# Nanobody design against a DUF2171 domain

Exposed leucines, valines and an isoleucine sit beside glycines, arginines and an aspartate at this site on a DUF2171 domain-containing protein from Burkholderiaceae. A binder must cover the greasy side chains without stranding charges or backbone groups that would otherwise hydrogen-bond to water. All structures and outcomes here come from calculation, not experiment.

Target: MNCKPGDLAITTTRGRSIDVATPGILGRVVEVVRAASSHEVFVSTAGARFQFTGTSPAWVVKSRDLLPWKSGAGPNAGQVHFFHERPVQDAVLLPLGGVPVHDEQHDEVPA

Starting nanobody: DVQLQASGGGSVQAGGSLRLSCVASQNIASIELMGWYRQVPGSQRERVALIDKTHPYYAGSVEGRFTISRDNAKNSIYLQMNNLKPEDSAVYYCRALDDRFYWGQGTQVTVSS

Co-folded model of the target and the binder:
């Protein structure tokens, strides 16, 4: 896990081949709230109930803008709904704090 | 690669104001995130203010005093720093994120009591 609760992060693949099912979820600045639990249920702004069923490590995140989420299964399969909070894979979250999540690697890149 | 050039640092008395500028070598309209970090000797760089395409994000210690802005036409971001305090003294670094991280050269801000 490269995030912790309270982190400000951006959703990005950083050019890696990571499949992200929901259109519009990348490029968003979010706050990491807590680890997402298997089977946890989230309710959209319209009252739809989405269940987190992912097997990869994930965080519950929130943002100033509503976050899209495309369901893969259930009565809302294929639909995109909008959430105040939703789960996002740890692999697509990049922390933006002053202390790098990976302490042995600085993110100071070539100048 | 994006080149970043920060300027506008200097010395002021507490309560004073400074405006930092960061100019990018290429069009910033496509850059997801830009902003400012600061560093005092012996510490890691800490986030001060970031701006994505629509929203600013501030560290709690500067909220209400600092304002970040983005001008895509000038390929620049700015940090307006008001009501400066001695604890704001640091080297300020401009940062950009696209697929890779980019840092500019630092500009020194010194606030005297």
């Amino acid at each position: 896990m490269n995030c912790k609760p309270g982190d400000l992060a951006i959703t990005t693949t950083r050019g890696r081949s990571i499949d992200v099912a929901t259109p519009g979820i990348l490029g968003r600045v979010v706050e990491v709230v807590r680890a997402a639990s298997s089977h946890e249920v989230f309710v959209s702004t319209a009252g739809a109930r989405f269940q987190f069923t992912g097997t990869s490590p994930a965080w519950v995140v929130k943002s100033r803008d509503l976050l899209p989420w495309k369901s893969g299964a259930g009565p809302n399969a294929g639909q995109v709904h909008f959430f105040h909070e939703r789960p996002v894979q740890d692999a697509v979250l990049l922390p933006l704090g002053g202390v790098p999540v990976h302490d042995e690697q600085h993110d100071e890149v070539p100048a | 690669d994006v080149q970043l050039q920060a300027s506008g640092g200097g010395s002021v008395q507490a309560g004073g104001s400074l405006r930092l500028s960061c100019v990018a070598s290429q069009n910033i309209a496509s850059i997801e995130l830009m902003g400012w970090y600061r560093q005092v000797p012996g510490s890691q760089r800490e986030r001060v203010a970031l701006i994505d395409k629509t929203h600013p994000y501030y560290a709690g210690s500067v909220e209400g005093r600092f304002t970040i802005s983005r001008d895509n036409a000038k390929n620049s971001i700015y940090l307006q720093m008001n009501n400066l305090k001695p604890e704001d003294s640091a080297v300020y670094y401009c940062r950009a994120l696209d697929d890779r991280f980019y840092w500019g050269q630092g500009t020194q801000v010194t606030v005297s009591s």

Numbering runs sequentially along each chain, not by an antibody scheme. Target residues are always identified as such; all others belong to the nanobody.

Initially, Leu33 and Leu50 rest on the target's Leu96, whose backbone hydrogen-bonds to Tyr37. His55 and Tyr57 in CDR2 meet the target's Asp65 and Val29, respectively, while Leu97 and Phe101 in CDR3 cover its Ile10 and Leu94. Each variant is made from, and compared with, the running best.

## The CDR1 and CDR3 loops

What does E32V do in CDR1?

Prediction: It is strongly favored by the calculation and becomes the running best. Glu32 only grazed the target's Ile10 and Gly27, whereas valine settles against that glycine. Framework residues Tyr37 and Trp103 also gain contact with the target's Val99. A compact nonpolar group probably suits this spot because it avoids the cost of pulling a carboxylate away from water.

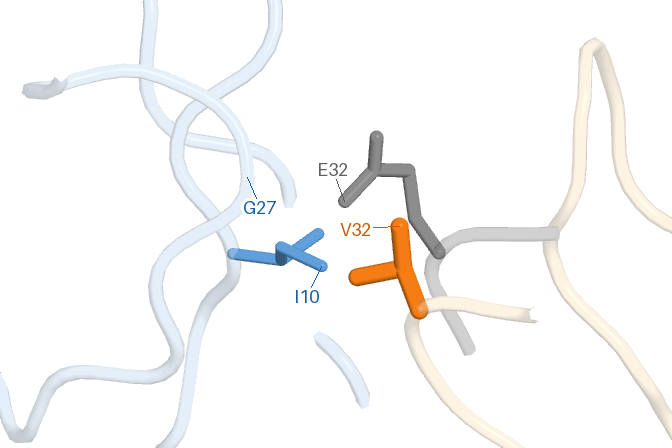
E32V beside the target's Ile10 and Gly27, with the old side chain gray, the new one orange and target residues blue. Here and below, any dashes link polar atoms that lie close in one sampled model; the discussion ignores those that don't recur across predictions.

How does D98A fare in CDR3?

Prediction: The calculation is indifferent, and the running best stands. Neither aspartate nor alanine keeps a steady contact here, so this charge probably matters little. A new contact between Arg100 and the target's Glu108 brings no net gain.

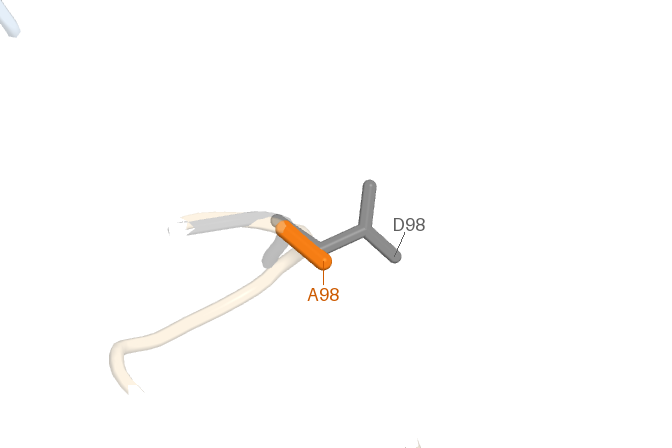
D98A, with the old binder laid onto the new pose and no target residue close enough to draw.

What follows from V32F/D52M/T54H/H55K?

Prediction: The set is predicted to diminish binding sharply, and no reliable pose emerges. Phenylalanine adds bulk where Val32 met the target's Gly27, and lysine replaces the histidine bonded to the target's Asp65. Positions 52 and 54 had made only glancing contacts. No single mutation can be blamed.

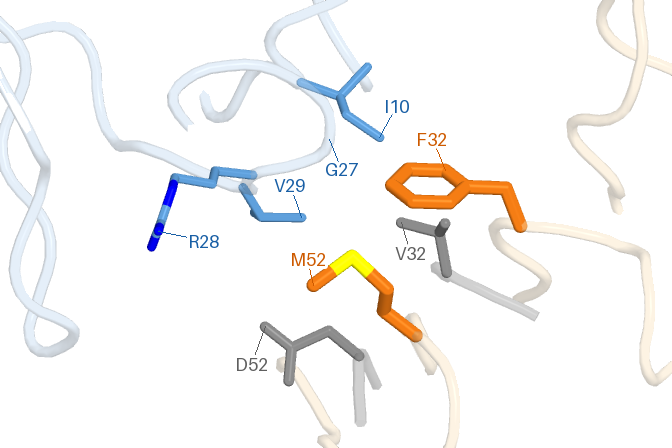
V32F and D52M near the target's Ile10, Gly27, Arg28 and Val29.

## Around the target's Leu96 and Val99

What happens with L50F in CDR2?

Prediction: The calculation strongly disfavors it and cannot place the nanobody with confidence. Leu50 lay against the target's Leu96. Phenylalanine is also hydrophobic, so the likely problem is fitting a larger, rigid ring into that space.

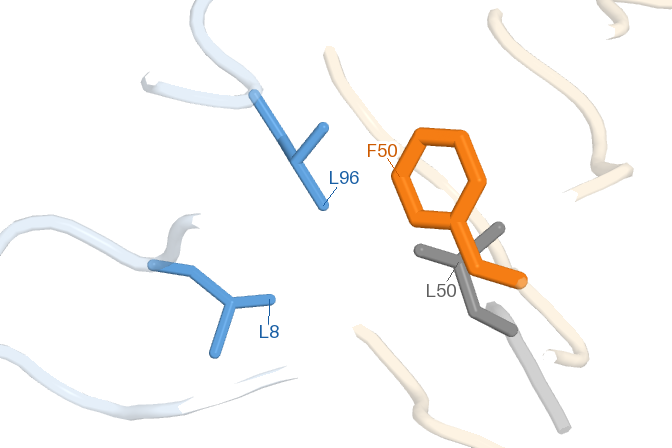
L50F near the target's Leu8 and Leu96.

What is the effect of V32L/L33S/T54R/R95V?

Prediction: Modelled binding is greatly diminished. Leu33 covered the target's Ile10, Val29 and Leu96; serine instead bonds to the backbone of its Gly27. The pose shifts, Leu32 moves onto the target's Arg28, and the framework loses contacts with its Val99. Arg54 and Val95 offer little. Losing Leu33's hydrophobic cover is a plausible cause, though it is not isolated.

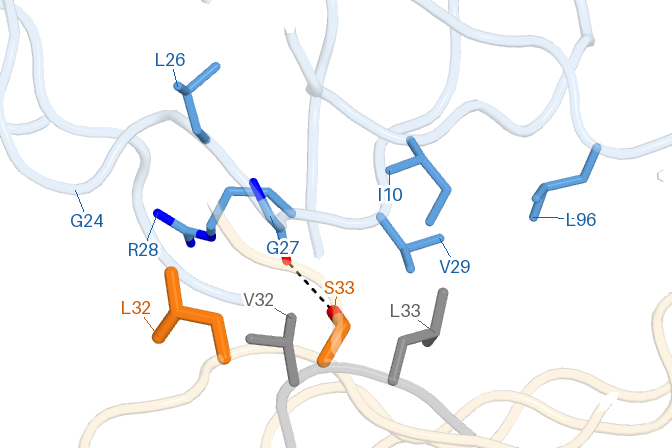
L33S and V32L amid the target's Ile10, Gly27, Arg28, Val29 and Leu96.

Does R95K, at the base of CDR3, make a difference?

Prediction: It is disfavored by the calculation. Arg95 only brushed the target's Val99, and lysine makes no steady contact. Gln44 also loses the target's Gly98 and Val99, and Arg47 loses its Leu96. Since the charge is unchanged, arginine's reach or flat guanidinium group may help seat this edge.

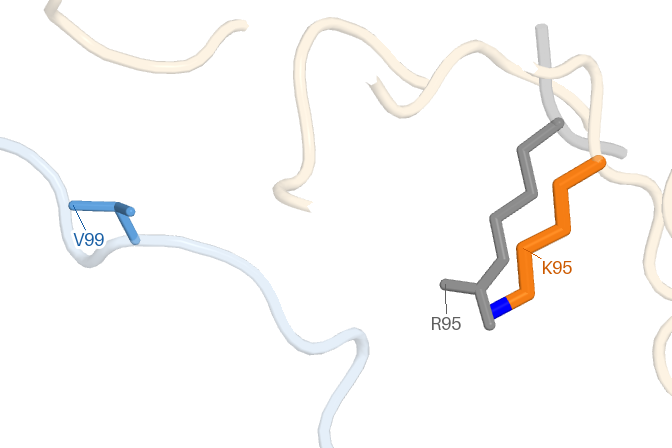
R95K beside the target's Val99.

## Facing the target's Gly27, Val29 and Arg64

How does V32L/D52N compare?

Prediction: The pair is predicted to diminish binding. Leu32 leaves the target's Gly27 for its Ile10 and Arg14, while Asn52, like the aspartate, only skims the surface. Leu33 loses the target's Val29, and Tyr57 its Leu8. The longer side chain at 32 may disturb neighboring packing.

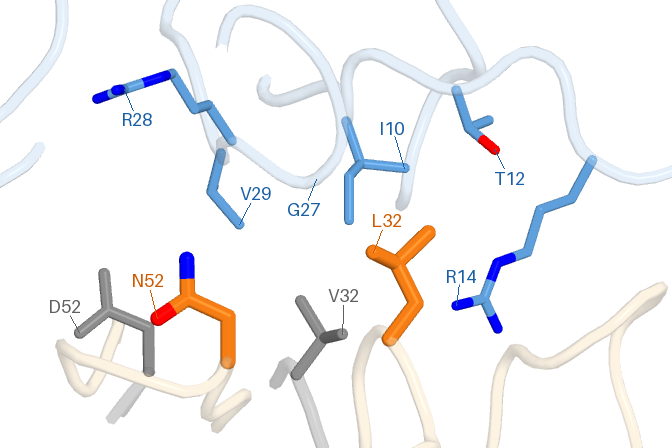
V32L and D52N near the target's Ile10, Arg14, Gly27 and Val29.

And S30D/V32L/D52N/H55G?

Prediction: Computed binding is essentially unchanged, so the E32V design remains the running best. Leu32 again meets the target's Ile10, and position 30 stays out of contact. Gly55 gives up histidine's bond to the target's Asp65, but Asn52 now bonds to the backbone of its Gly27. The added mutations offset the preceding pair's penalty, perhaps because glycine lets CDR2 settle differently.

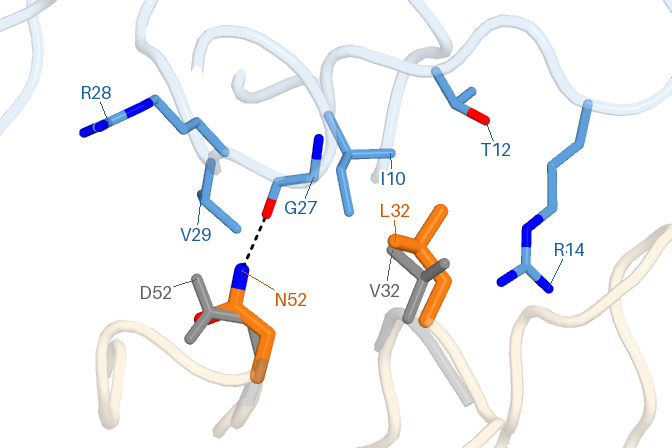
V32L and D52N near the target's Ile10, Gly27 and Val29, with the old binder laid onto the new pose.

What comes of L33H/D52E/T54L/L97F?

Prediction: The combination is heavily disfavored by the calculation, with no trustworthy pose. Both Leu33 and Leu97 had rested on the target's Ile10. A polar ring at 33 and a bulkier one at 97 may spoil that packing, although the mutations at the lightly engaged positions 52 and 54 could contribute.

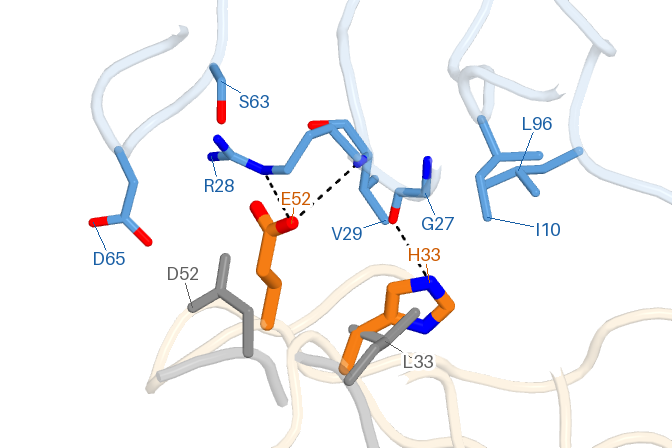
L33H and D52E near the target's Ile10, Val29, Asp65 and Leu96.

Where does L50M/T54S/Y57V/R95K lead?

Prediction: Expected binding diminishes steeply, and the pose is uncertain. Valine is too short to match Tyr57's span across the target's Leu8, Val29 and Arg64, and methionine alters the surface facing its Leu96. Thr54 had little contact to lose, while R95K was already disfavored alone. Several penalties may add up.

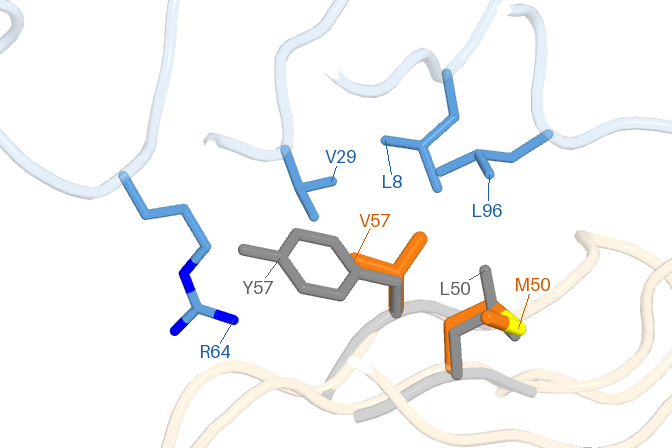
Y57V and L50M near the target's Leu8, Val29, Arg64 and Leu96, with the variant laid onto the earlier design's pose.

What does Y57R do alone?

Prediction: The calculation strongly disfavors it. Arginine keeps contact with the target's Val29 but abandons its Leu8 and brings positive charge close to its Arg64. The pose shifts, and Leu50 comes off the target's Leu96. Repulsion and lost aromatic packing probably both contribute.

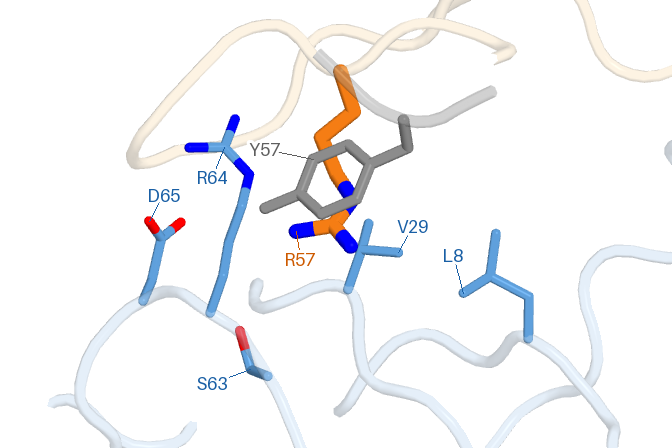
Y57R near the target's Leu8, Val29 and Arg64.

## CDR2 and its neighboring loops

What is the outcome of A29L/D52M/T54Y/Y57W?

Prediction: The set is predicted to boost binding and becomes the running best. Thr54 hardly reached the target, but tyrosine lies across its Gly27 and Arg28 and bonds to the backbone of its Gly24. Met52 packs against the target's Val29, and Trp57 covers its Leu8 and Val29. Position 29 of the nanobody stays out of contact. In the shifted pose, Arg47 bonds to the backbone of the target's Gly97. Broader aromatic coverage plausibly helps, but the credit cannot be divided.

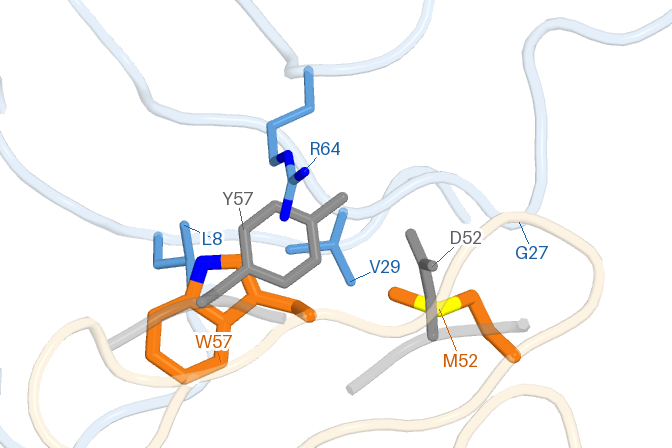
Y57W and D52M near the target's Leu8, Gly27, Val29 and Arg64.

How does L33P/L50K/Y54Q/F101K perform?

Prediction: It is predicted to diminish binding severely, leaving no dependable pose. Leu33, Leu50 and Phe101 had together covered the target's Ile10, Val29, Leu94 and Leu96. Lysines would put charge against this greasy surface, proline constrains the backbone, and glutamine lacks Tyr54's ring. Any of these could matter.

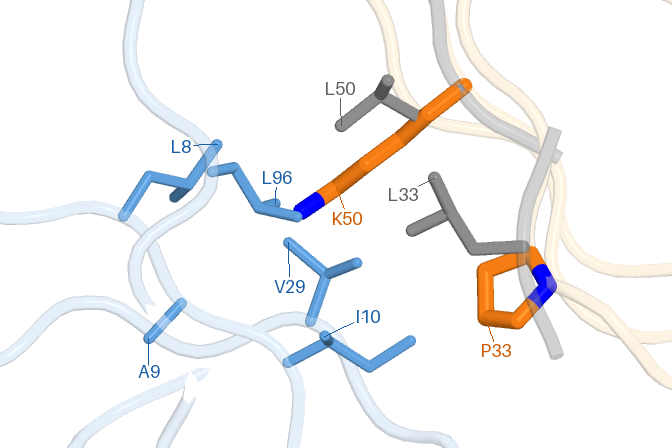
L50K and L33P near the target's Leu8, Ile10, Val29 and Leu96, with the variant laid onto the earlier design's pose.

What about M52N/H55G?

Prediction: The pair is favored by the calculation and is carried forward as the running best. Position 52 trades packing on the target's Val29 for a hydrogen bond to the backbone of its Gly27, and Leu33 regains that valine. Gly55 drops histidine's bond to the target's Asp65. Asn52 formed its backbone bond in both variants containing Gly55, but not in the one retaining His55, suggesting that the mutations cooperate.

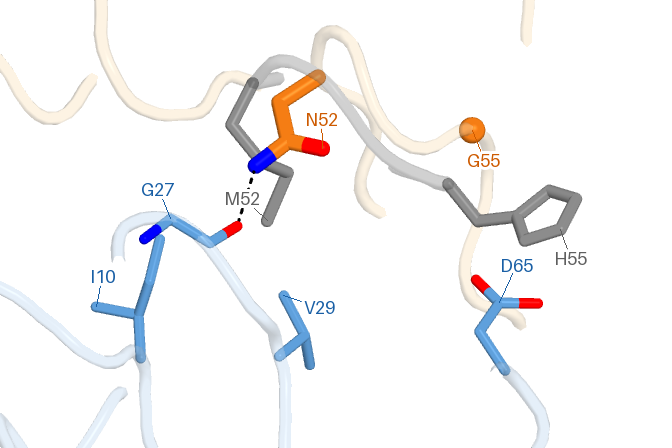
M52N and H55G near the target's Gly27, Val29 and Asp65.

What results from V32T/Y54R/Y58F/Y102R?

Prediction: The calculation disfavors it by a wide margin and finds no convincing pose. Positions 32, 58 and 102 had little or no contact, whereas Tyr54 engaged the target's Gly24, Gly27 and Arg28. Placing arginine beside that arginine is the likeliest problem, though indirect effects of the others remain possible.

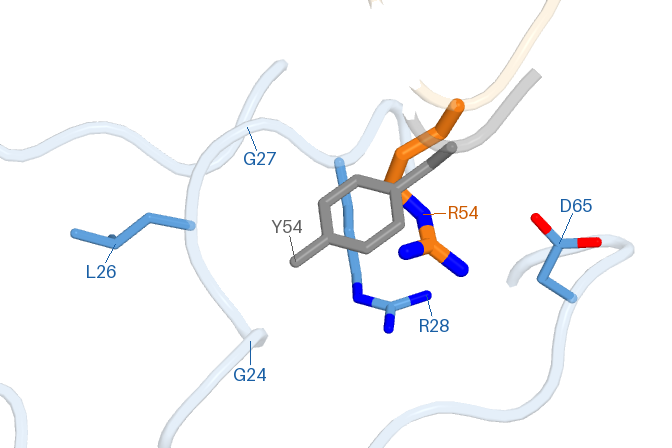
Y54R near the target's Gly24, Gly27 and Arg28.

Does K53R change anything?

Prediction: It is predicted to diminish binding. Lys53 had no steady partner, and arginine merely grazes the target's Leu26, while Val32 gains contact with its Ile10. These contacts do not explain the decline.

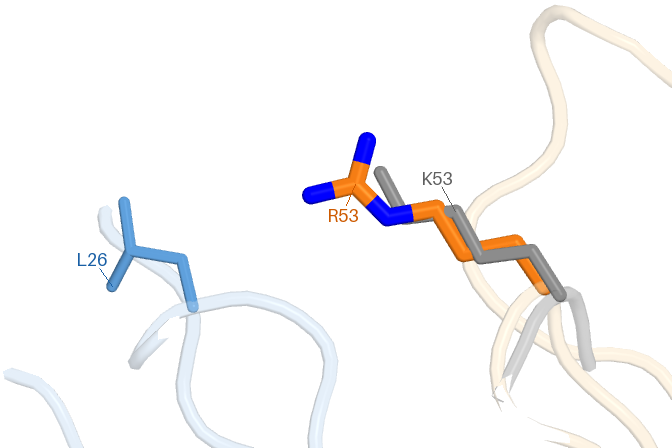
K53R beside the target's Leu26.

How does N52M/W57M/L97V/F101Y turn out?

Prediction: It is strongly disfavored by the calculation. Met52 forfeits the bond to the target's Gly27, and Met57 keeps its Val29 but loses its Leu8. Val97 and Tyr101 loosen the cover over the target's Leu94 and Leu96, although the tyrosine bonds to the backbone of its Pro95. Glu63 also loses a salt bridge to the target's Arg64. One new hydrogen bond apparently cannot repay these losses.

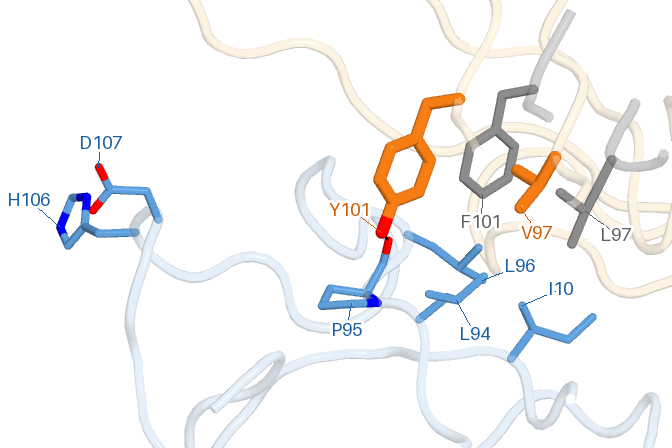
F101Y and L97V near the target's Leu94, Pro95 and Leu96.

What happens when Y54T/W57Y restores two starting residues?

Prediction: Computed binding is greatly diminished. The pose shifts, and both residues bond to the target's Arg64, giving up contacts with its Gly24, Gly27, Arg28 and Leu8. The Glu63 salt bridge and Arg47's bond to the target's Gly97 disappear. This supports Tyr54 and Trp57 as a pair without separating their contributions.

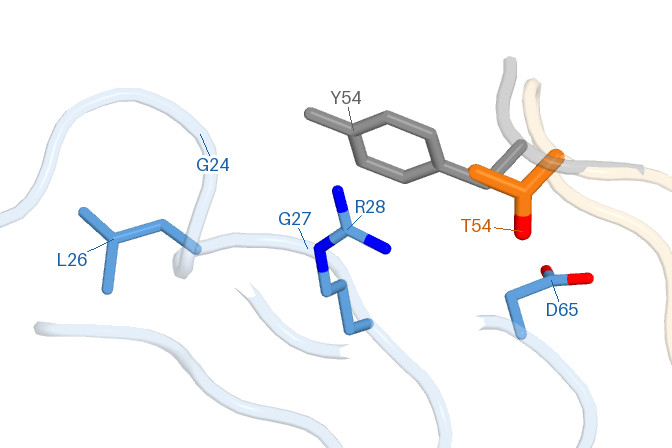
Y54T near the target's Gly24, Gly27, Arg28 and Asp65.

## What this target wants

The overall best is the M52N/H55G variant, which carries A29L/E32V/D52N/T54Y/H55G/Y57W relative to the start. The calculation strongly favors it over the starting nanobody and models its interface with confidence.

Final nanobody: DVQLQASGGGSVQAGGSLRLSCVASQNILSIVLMGWYRQVPGSQRERVALINKYGPWYAGSVEGRFTISRDNAKNSIYLQMNNLKPEDSAVYYCRALDDRFYWGQGTQVTVSS

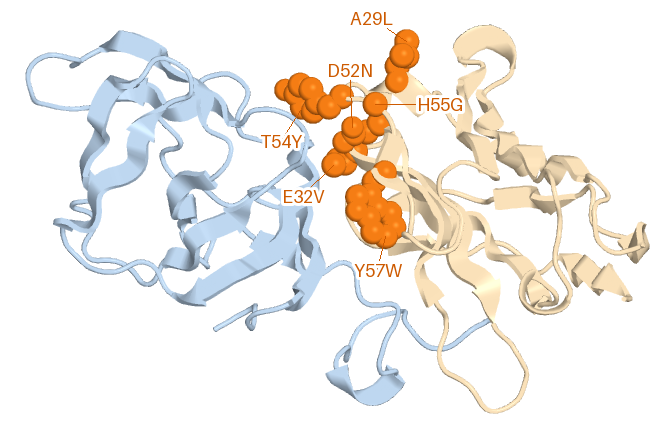
The final complex, with the target pale blue, the binder pale orange and side chains that differ from the start as orange spheres.

The predictions favor hydrophobic cover over the target's strands: Leu33 on its Ile10, Val29 and Leu96, Trp57 on its Leu8 and Val29, and Leu97 and Phe101 around its Leu94. They also favor compact, nonpolar valine at 32 and keeping leucine at 50, though neither is a main contact in the final model.

Polar groups are favored where they reach the target's backbone: Tyr54 to its Gly24, Asn52 (accompanied by Gly55) to its Gly27, Tyr37 and Arg95 to its Leu96, and Arg47 to its Gly97. At the rim, Glu63 pairs with the target's Arg64, and Gln44 rests on its Val99.

The predictions argue against glutamate at 32, phenylalanine at 50, positive charge at 57, and swapping lysine and arginine at 53 or 95. On evidence from combined mutations only, they also discourage polar residues at 33 and giving up the large aromatic side chains at 54 and 57.